Interviewer: What surface of the target does this nanobody cover?

Designer: The target is an SgcJ/EcaC family oxidoreductase from Pseudomonadota. The binder covers a glutamate-rich helical stretch, a neighboring aromatic patch and nearby loops. The structures and binding outcomes here are all computed, with none measured experimentally.

Interviewer: The target sequence is: MGRSEDNVSESARKGVEVLVARLLEASRQHDAAACAALFTENGVILSPYGTEARGRSAIESTHREWFEEGETNKRMELLEVGASGDVGYCILAYAGDYLQPDGSYSTESGKSVSVLKRQSSGEWKIHVSSLNSDKPPLA

The starting binder is: QVQLVESGGGLVRTGGSLRLSCAASGSFLAHHDVKWYRQAPGLQREWIATIKSDGTTEYASSVEGRFTGSRENEETVYLYLNNLEPEDTAVYYCEVYGRVTRTNYWGQGTQVTVSS

How do they meet?

Designer: We number sequentially along each chain, without an antibody scheme. In the binder's CDR3 loop, Val100 nestles against target Tyr49, Trp66, Glu69, Tyr98 and Glu108, while binder Arg99, Val100 and Thr101 hydrogen-bond to that Glu69. CDR1 lies against target Glu65 and Glu68. Each round mutates the reference, meaning the best binder so far, and is compared with it.

Interviewer: What happens with asparagine in place of His32 and lysine in place of Arg102?

Designer: Predicted affinity is far lower. His32 has no steady contact, but Arg102 rests against target Lys135 and Leu138 and hydrogen-bonds to the backbone of target Pro136. The mutant cannot be placed reliably, so contacts cannot show which mutation is responsible.

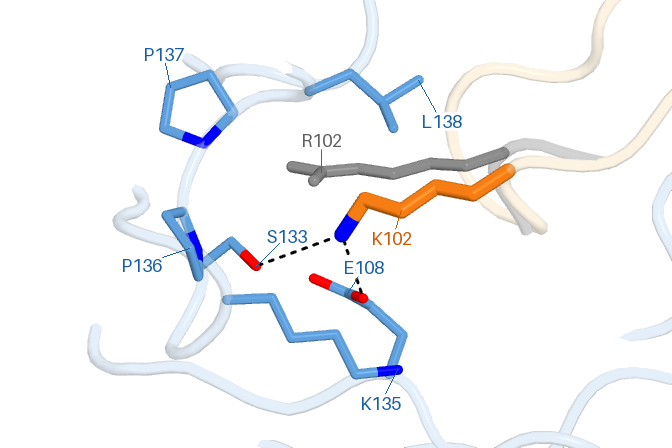
Lysine in place of binder Arg102 near target Lys135, Pro136 and Leu138, with the old side chain gray, the new one orange and target residues blue. Each close-up shows one of several predicted models, with close polar atoms joined by dashes; the description keeps to bonds found in a majority of the models.

Interviewer: And alanine in place of Arg102, alone?

Designer: That is computed to be unfavorable. Alanine keeps neither the packing against target Lys135 and Leu138 nor the bond to Pro136. Its methyl group is presumably too short to reach that loop.

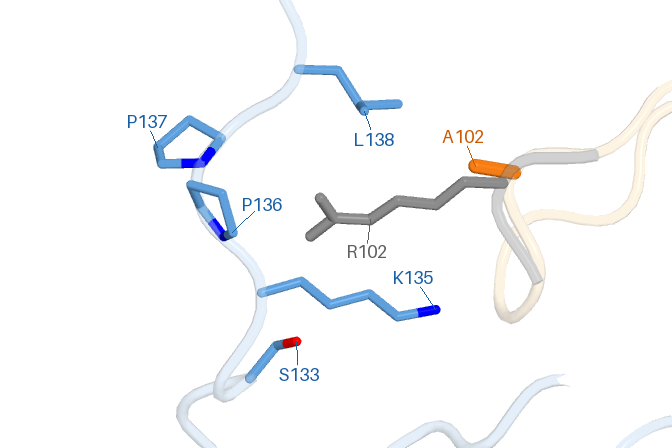
Alanine in place of binder Arg102, near target Lys135, Pro136 and Leu138.

Interviewer: What about histidine in place of Gly98, with phenylalanine in place of Val100?

Designer: The pair comes out behind in the prediction. Gly98 only grazes target Glu69, whereas histidine hydrogen-bonds to target Leu99 and Gln100. Phenylalanine keeps valine's packing partners but loses its backbone bond to Glu69. The binder shifts, gaining contacts around target Pro101 while its His31 leaves target Glu65. The added bulk may displace it, though neither mutation is isolated.

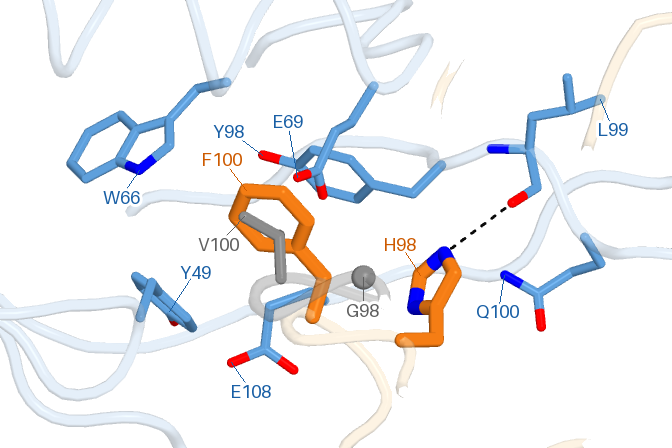
Histidine in place of binder Gly98 and phenylalanine in place of Val100, near target Trp66, Glu69, Leu99 and Gln100.

Interviewer: How does phenylalanine in place of Gly98 fare?

Designer: It brings a large predicted loss. Glycine's light touch on target Glu69 gives way to a complex with no dependable arrangement. Perhaps the loop lacks room for a ring, or needs backbone angles that glycine adopts most easily.

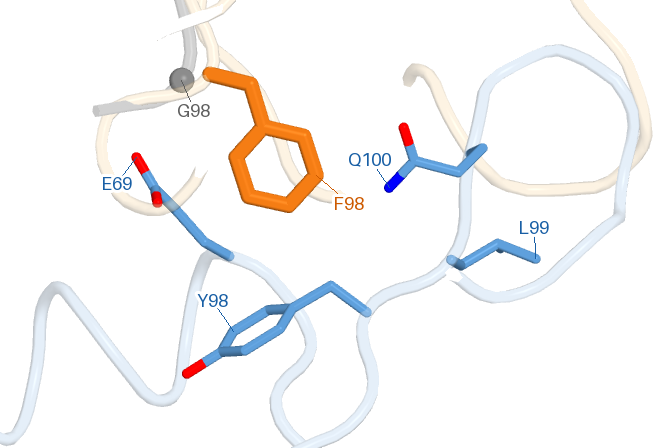
Phenylalanine in place of binder Gly98, near target Glu69, Tyr98, Leu99 and Gln100.

Interviewer: What of arginine in place of His31 and phenylalanine in place of Tyr105?

Designer: Predicted affinity is higher, and both enter the reference. His31 touches and hydrogen-bonds to target Glu65; arginine makes a salt bridge there and also reaches target Ser61. A long, positive side chain plausibly suits this acidic helix. Binder Phe105 settles against target Glu69, which tyrosine only brushes, and binder His32 now meets Glu65. This round cannot divide the credit.

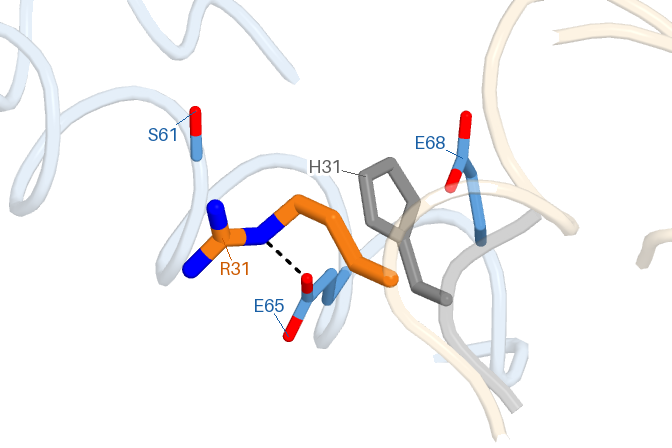
Arginine in place of binder His31, near target Ser61, Glu65 and Glu68.

Interviewer: And aspartate in place of Tyr97, with threonine in place of Val100?

Designer: They come out far behind in the prediction. Aspartate loses tyrosine's faint contact with target Leu138. Threonine adds a hydrogen bond to target Glu69 but stops packing against it and Glu108, and binder Thr101 loses its hold on Glu69. The new hydroxyl may disrupt that network, although aspartate could also contribute.

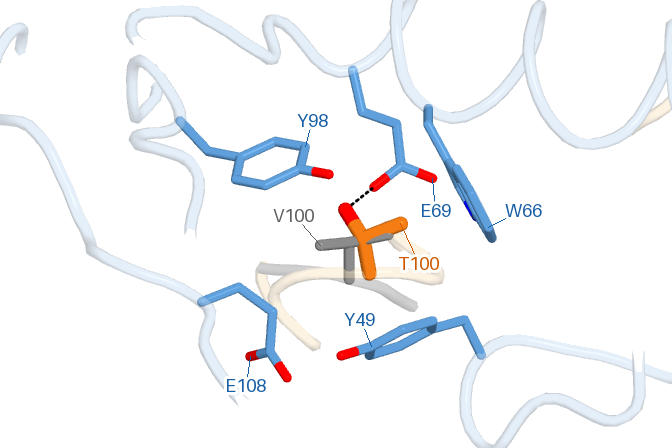
Threonine in place of binder Val100, near target Tyr49, Trp66, Glu69 and Tyr98.

Interviewer: What does glycine in place of both Arg99 and Arg102 do?

Designer: It is computed to be strongly unfavorable. Binder position 99 loses its hydrogen bonds to target Tyr49 and Glu69, and position 102 lets go of target Lys135, Pro136 and Leu138. Both glycines merely skim the surface, and they may also make the loop too flexible.

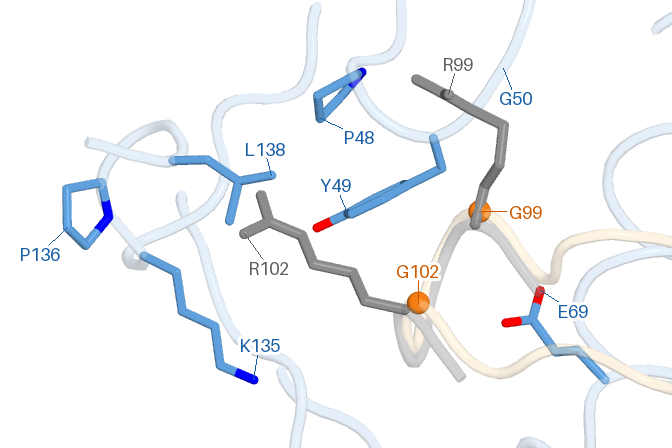
Glycine in place of binder Arg99 and Arg102, near target Tyr49, Glu69, Lys135 and Leu138.

Interviewer: How about tyrosine in place of Phe28?

Designer: That is a predicted gain, and it joins the reference. Phenylalanine leans on target Glu68. Tyrosine keeps that contact, bonds to Glu68 through its backbone, and both touches and hydrogen-bonds to target Glu69. Its hydroxyl probably helps by offering the carboxylate a donor while the ring stays packed. Binder Thr103 also regains contact with target Gln100 and Pro101.

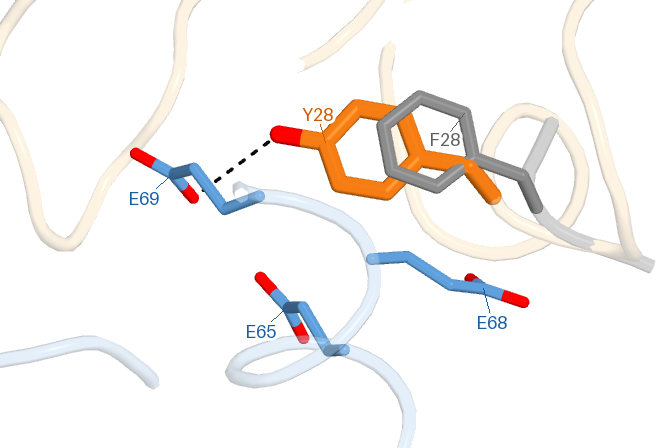
Tyrosine in place of binder Phe28, near target Glu65, Glu68 and Glu69.

Interviewer: What follows from leucine in place of Val100 and tryptophan in place of Thr103?

Designer: Predicted affinity is lower. Leucine retains valine's aromatic neighbors but misses target Glu108. Tryptophan lies against target Gln100 and Pro101 without threonine's hydrogen bond to Gln100. Binder Arg102 also comes close to the like charge of target Lys135. Any of these changes could contribute.

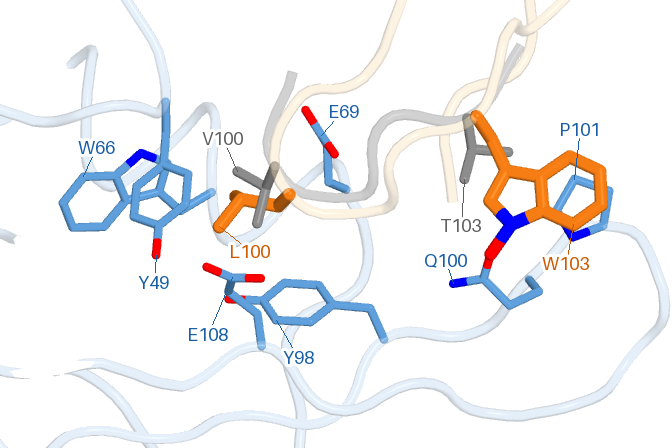
Leucine in place of binder Val100 and tryptophan in place of Thr103, near target Trp66, Gln100, Pro101 and Glu108.

Interviewer: And tyrosine in place of Arg99?

Designer: The prediction is about level, so the reference stays. Arginine's salt bridge to target Glu65 and bond to the backbone of target Tyr49 disappear. Tyrosine covers target Tyr49 and Gly50 and keeps the backbone bond to Glu69, so ring packing may offset the lost polar contacts.

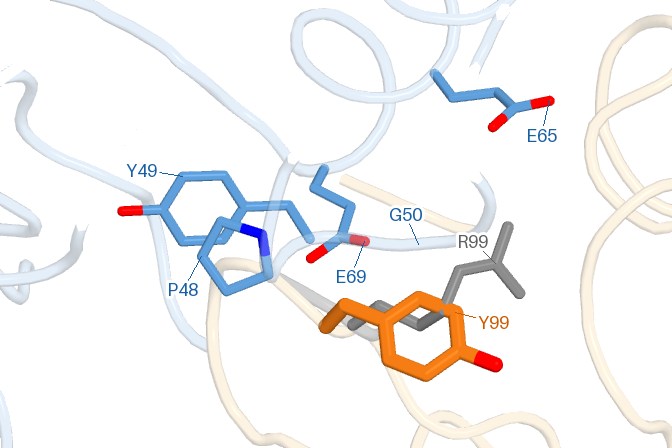
Tyrosine in place of binder Arg99, near target Tyr49, Gly50, Glu65 and Glu69.

Interviewer: What about lysine in place of Gly26 with valine in place of Gly98?

Designer: There is a large predicted loss. The glycines lightly touch target Glu68 and Glu69, respectively, and the mutant has no trustworthy placement. That fits a need for glycine at binder position 98, but lysine's part is unknown.

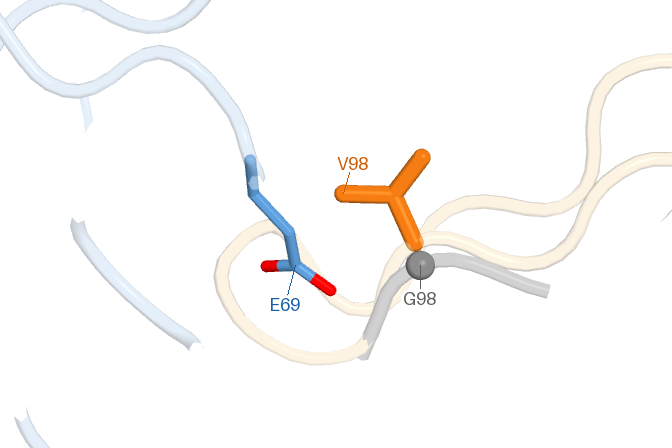
Valine in place of binder Gly98, near target Glu69.

Interviewer: How do phenylalanine in place of Arg99 and valine in place of Thr103 compare?

Designer: Predicted affinity is essentially unchanged, and neither is kept. Like tyrosine, phenylalanine trades arginine's polar side-chain contacts for packing across target Tyr49 and Gly50. Valine still meets target Pro101 but cannot make threonine's hydrogen bond to Gln100, suggesting that bond is dispensable here.

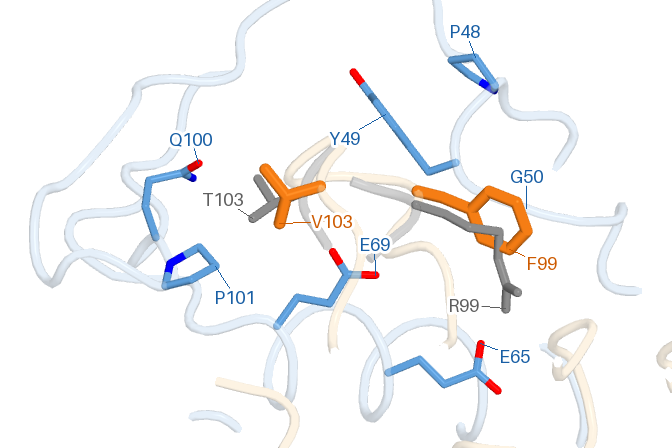
Phenylalanine in place of binder Arg99 and valine in place of Thr103, near target Tyr49, Gly50, Gln100 and Pro101.

Interviewer: And phenylalanine in place of both Tyr97 and Arg99?

Designer: That is computed to be roughly neutral, leaving the reference as it is. Binder Phe97 rests against target Leu138, which tyrosine hardly reaches. Binder Phe99 again covers target Tyr49 and Gly50 while giving up the salt bridge to Glu65.

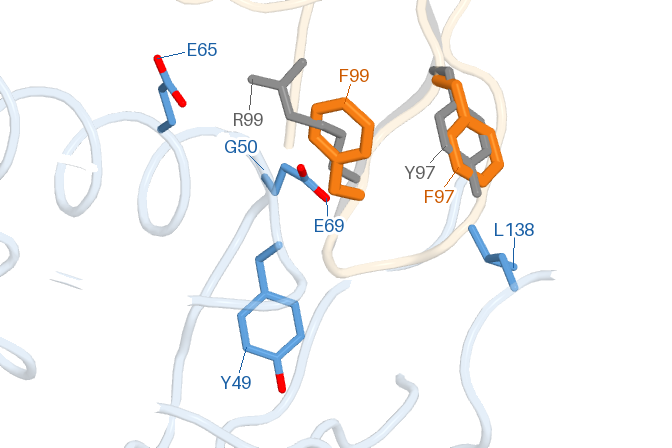
Phenylalanine in place of binder Tyr97 and Arg99, near target Tyr49, Gly50 and Leu138.

Interviewer: What happens with tyrosine in place of Phe105, restoring the starting residue?

Designer: It comes out behind in the prediction, which supports phenylalanine in its own right. In this background either ring touches target Pro101. Binder Thr101 stops packing against target Glu69, but that also happens in neutral rounds, so the contacts do not explain the loss.

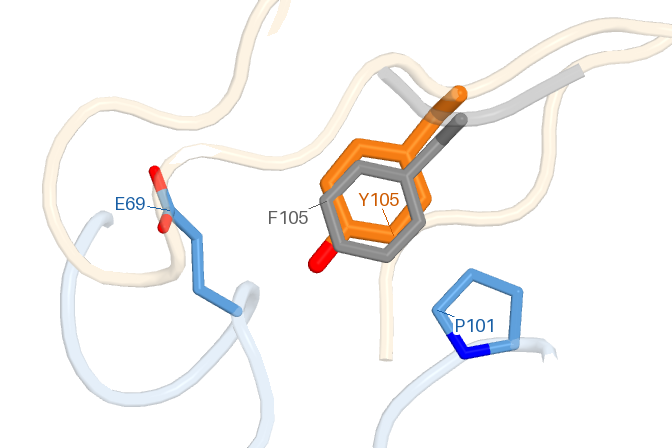
Tyrosine in place of binder Phe105, near target Glu69 and Pro101.

Interviewer: What of aspartate in place of Arg31 and isoleucine in place of Arg102?

Designer: Predicted affinity is much lower. In the reference, Arg31 lies against target Ser61 and Glu65, with its salt bridge now to Glu68. Aspartate keeps none of this and may be repelled by the glutamates. Isoleucine preserves the packing against target Lys135 and Leu138 but lacks the bond to Pro136. Both mutations could matter.

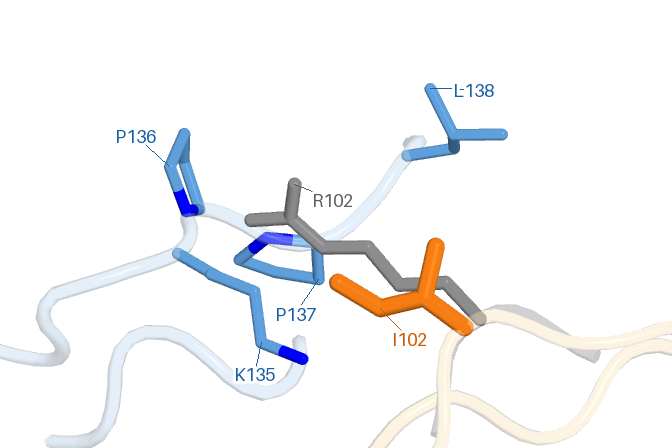
Isoleucine in place of binder Arg102, near target Lys135, Pro136 and Leu138.

Interviewer: And phenylalanine in place of Tyr28, with tyrosine in place of Arg31?

Designer: The pair is computed to be highly unfavorable. Binder position 28 loses its hydrogen bonds to target Glu68 and Glu69, and position 31 its salt bridge to Glu68. Both keep their packing partners, suggesting that this helix calls for polar partners as well as a close fit.

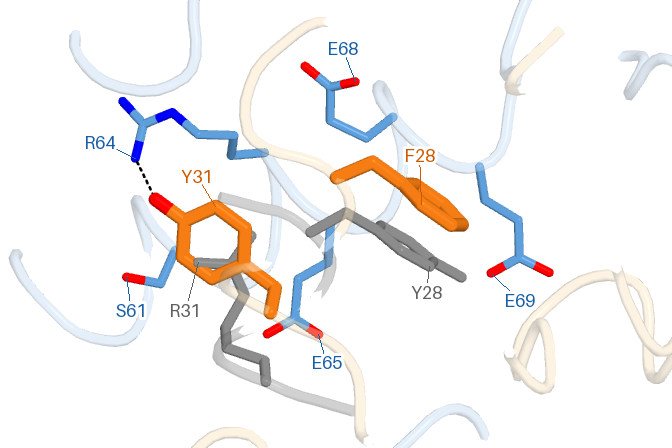
Phenylalanine in place of binder Tyr28 and tyrosine in place of Arg31, near target Ser61, Glu65, Glu68 and Glu69.

Interviewer: How does phenylalanine in place of Tyr97 do alone?

Designer: It comes out about even in the prediction and is not kept. A glancing contact with target Leu138 becomes firmer, apparently adding little.

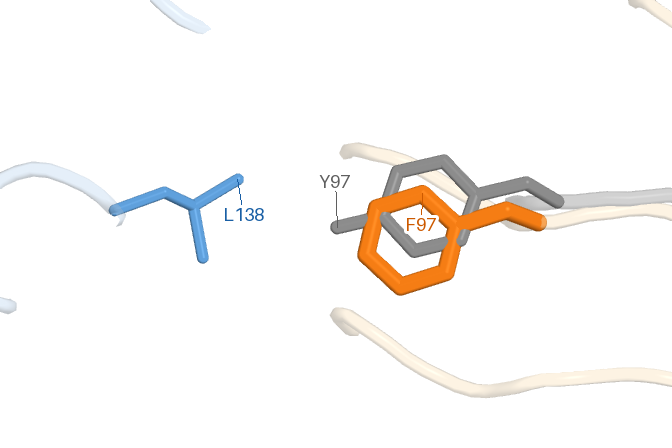
Phenylalanine in place of binder Tyr97, near target Leu138.

Interviewer: And valine in place of Arg102?

Designer: That gives a large predicted loss. Valine loses arginine's contacts with target Lys135, Pro136 and Leu138, and binder Gln1, Arg31 and Thr101 shed some packing too. A short, nonpolar side chain seems unable to replace arginine's reach and hydrogen bonding.

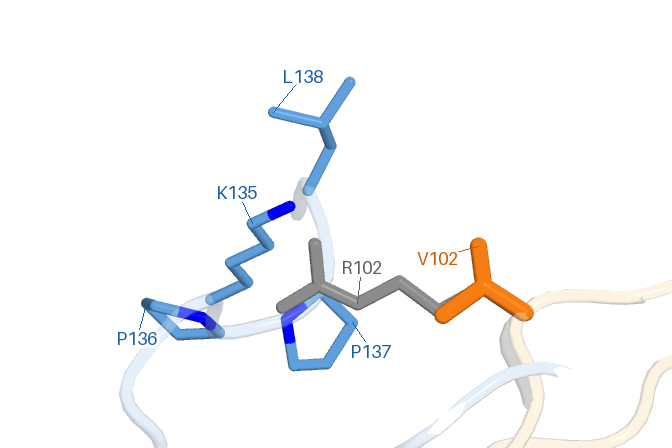
Valine in place of binder Arg102, near target Lys135, Pro136 and Leu138.

Interviewer: Which design is best overall?

Designer: The one with tyrosine in place of Phe28, arginine in place of His31 and phenylalanine in place of Tyr105. Its predicted affinity is higher than the starting binder's, with moderate confidence in the modeled interface.

Its sequence is: QVQLVESGGGLVRTGGSLRLSCAASGSYLARHDVKWYRQAPGLQREWIATIKSDGTTEYASSVEGRFTGSRENEETVYLYLNNLEPEDTAVYYCEVYGRVTRTNFWGQGTQVTVSS

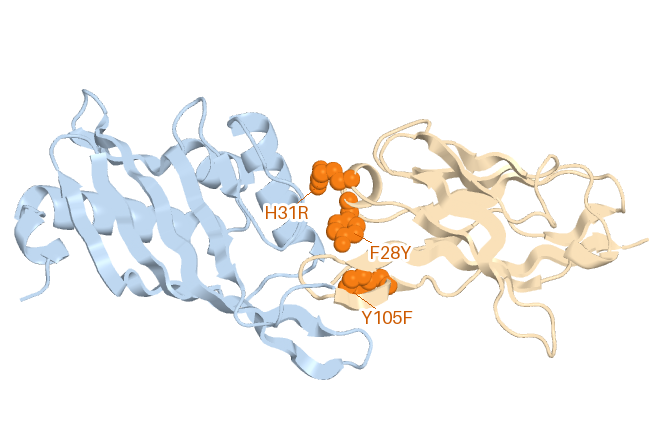
The whole final complex, with the target pale blue, the binder pale orange and side chains that differ from the start as orange spheres.

Interviewer: What does this target want from a binder?

Designer: The predictions favor a CDR3 that hydrogen-bonds to target Glu69 through binder residues 99 to 101, sets a compact, nonpolar Val100 against the aromatic patch, and extends Arg102 to the loop around target Pro136. Along the acidic helix, they favor a hydroxyl-bearing ring at binder position 28 and a positive side chain at 31. The evidence for positions 31 and 100 comes only from paired mutations.

Phenylalanine is preferred to tyrosine at binder position 105, while 97 accepts either and 99 accepts either ring or arginine. The predictions discourage replacing binder Arg102, adding a side chain at Gly98 and, less certainly, making position 100 bulkier or polar, or facing the target's glutamates with an acidic residue.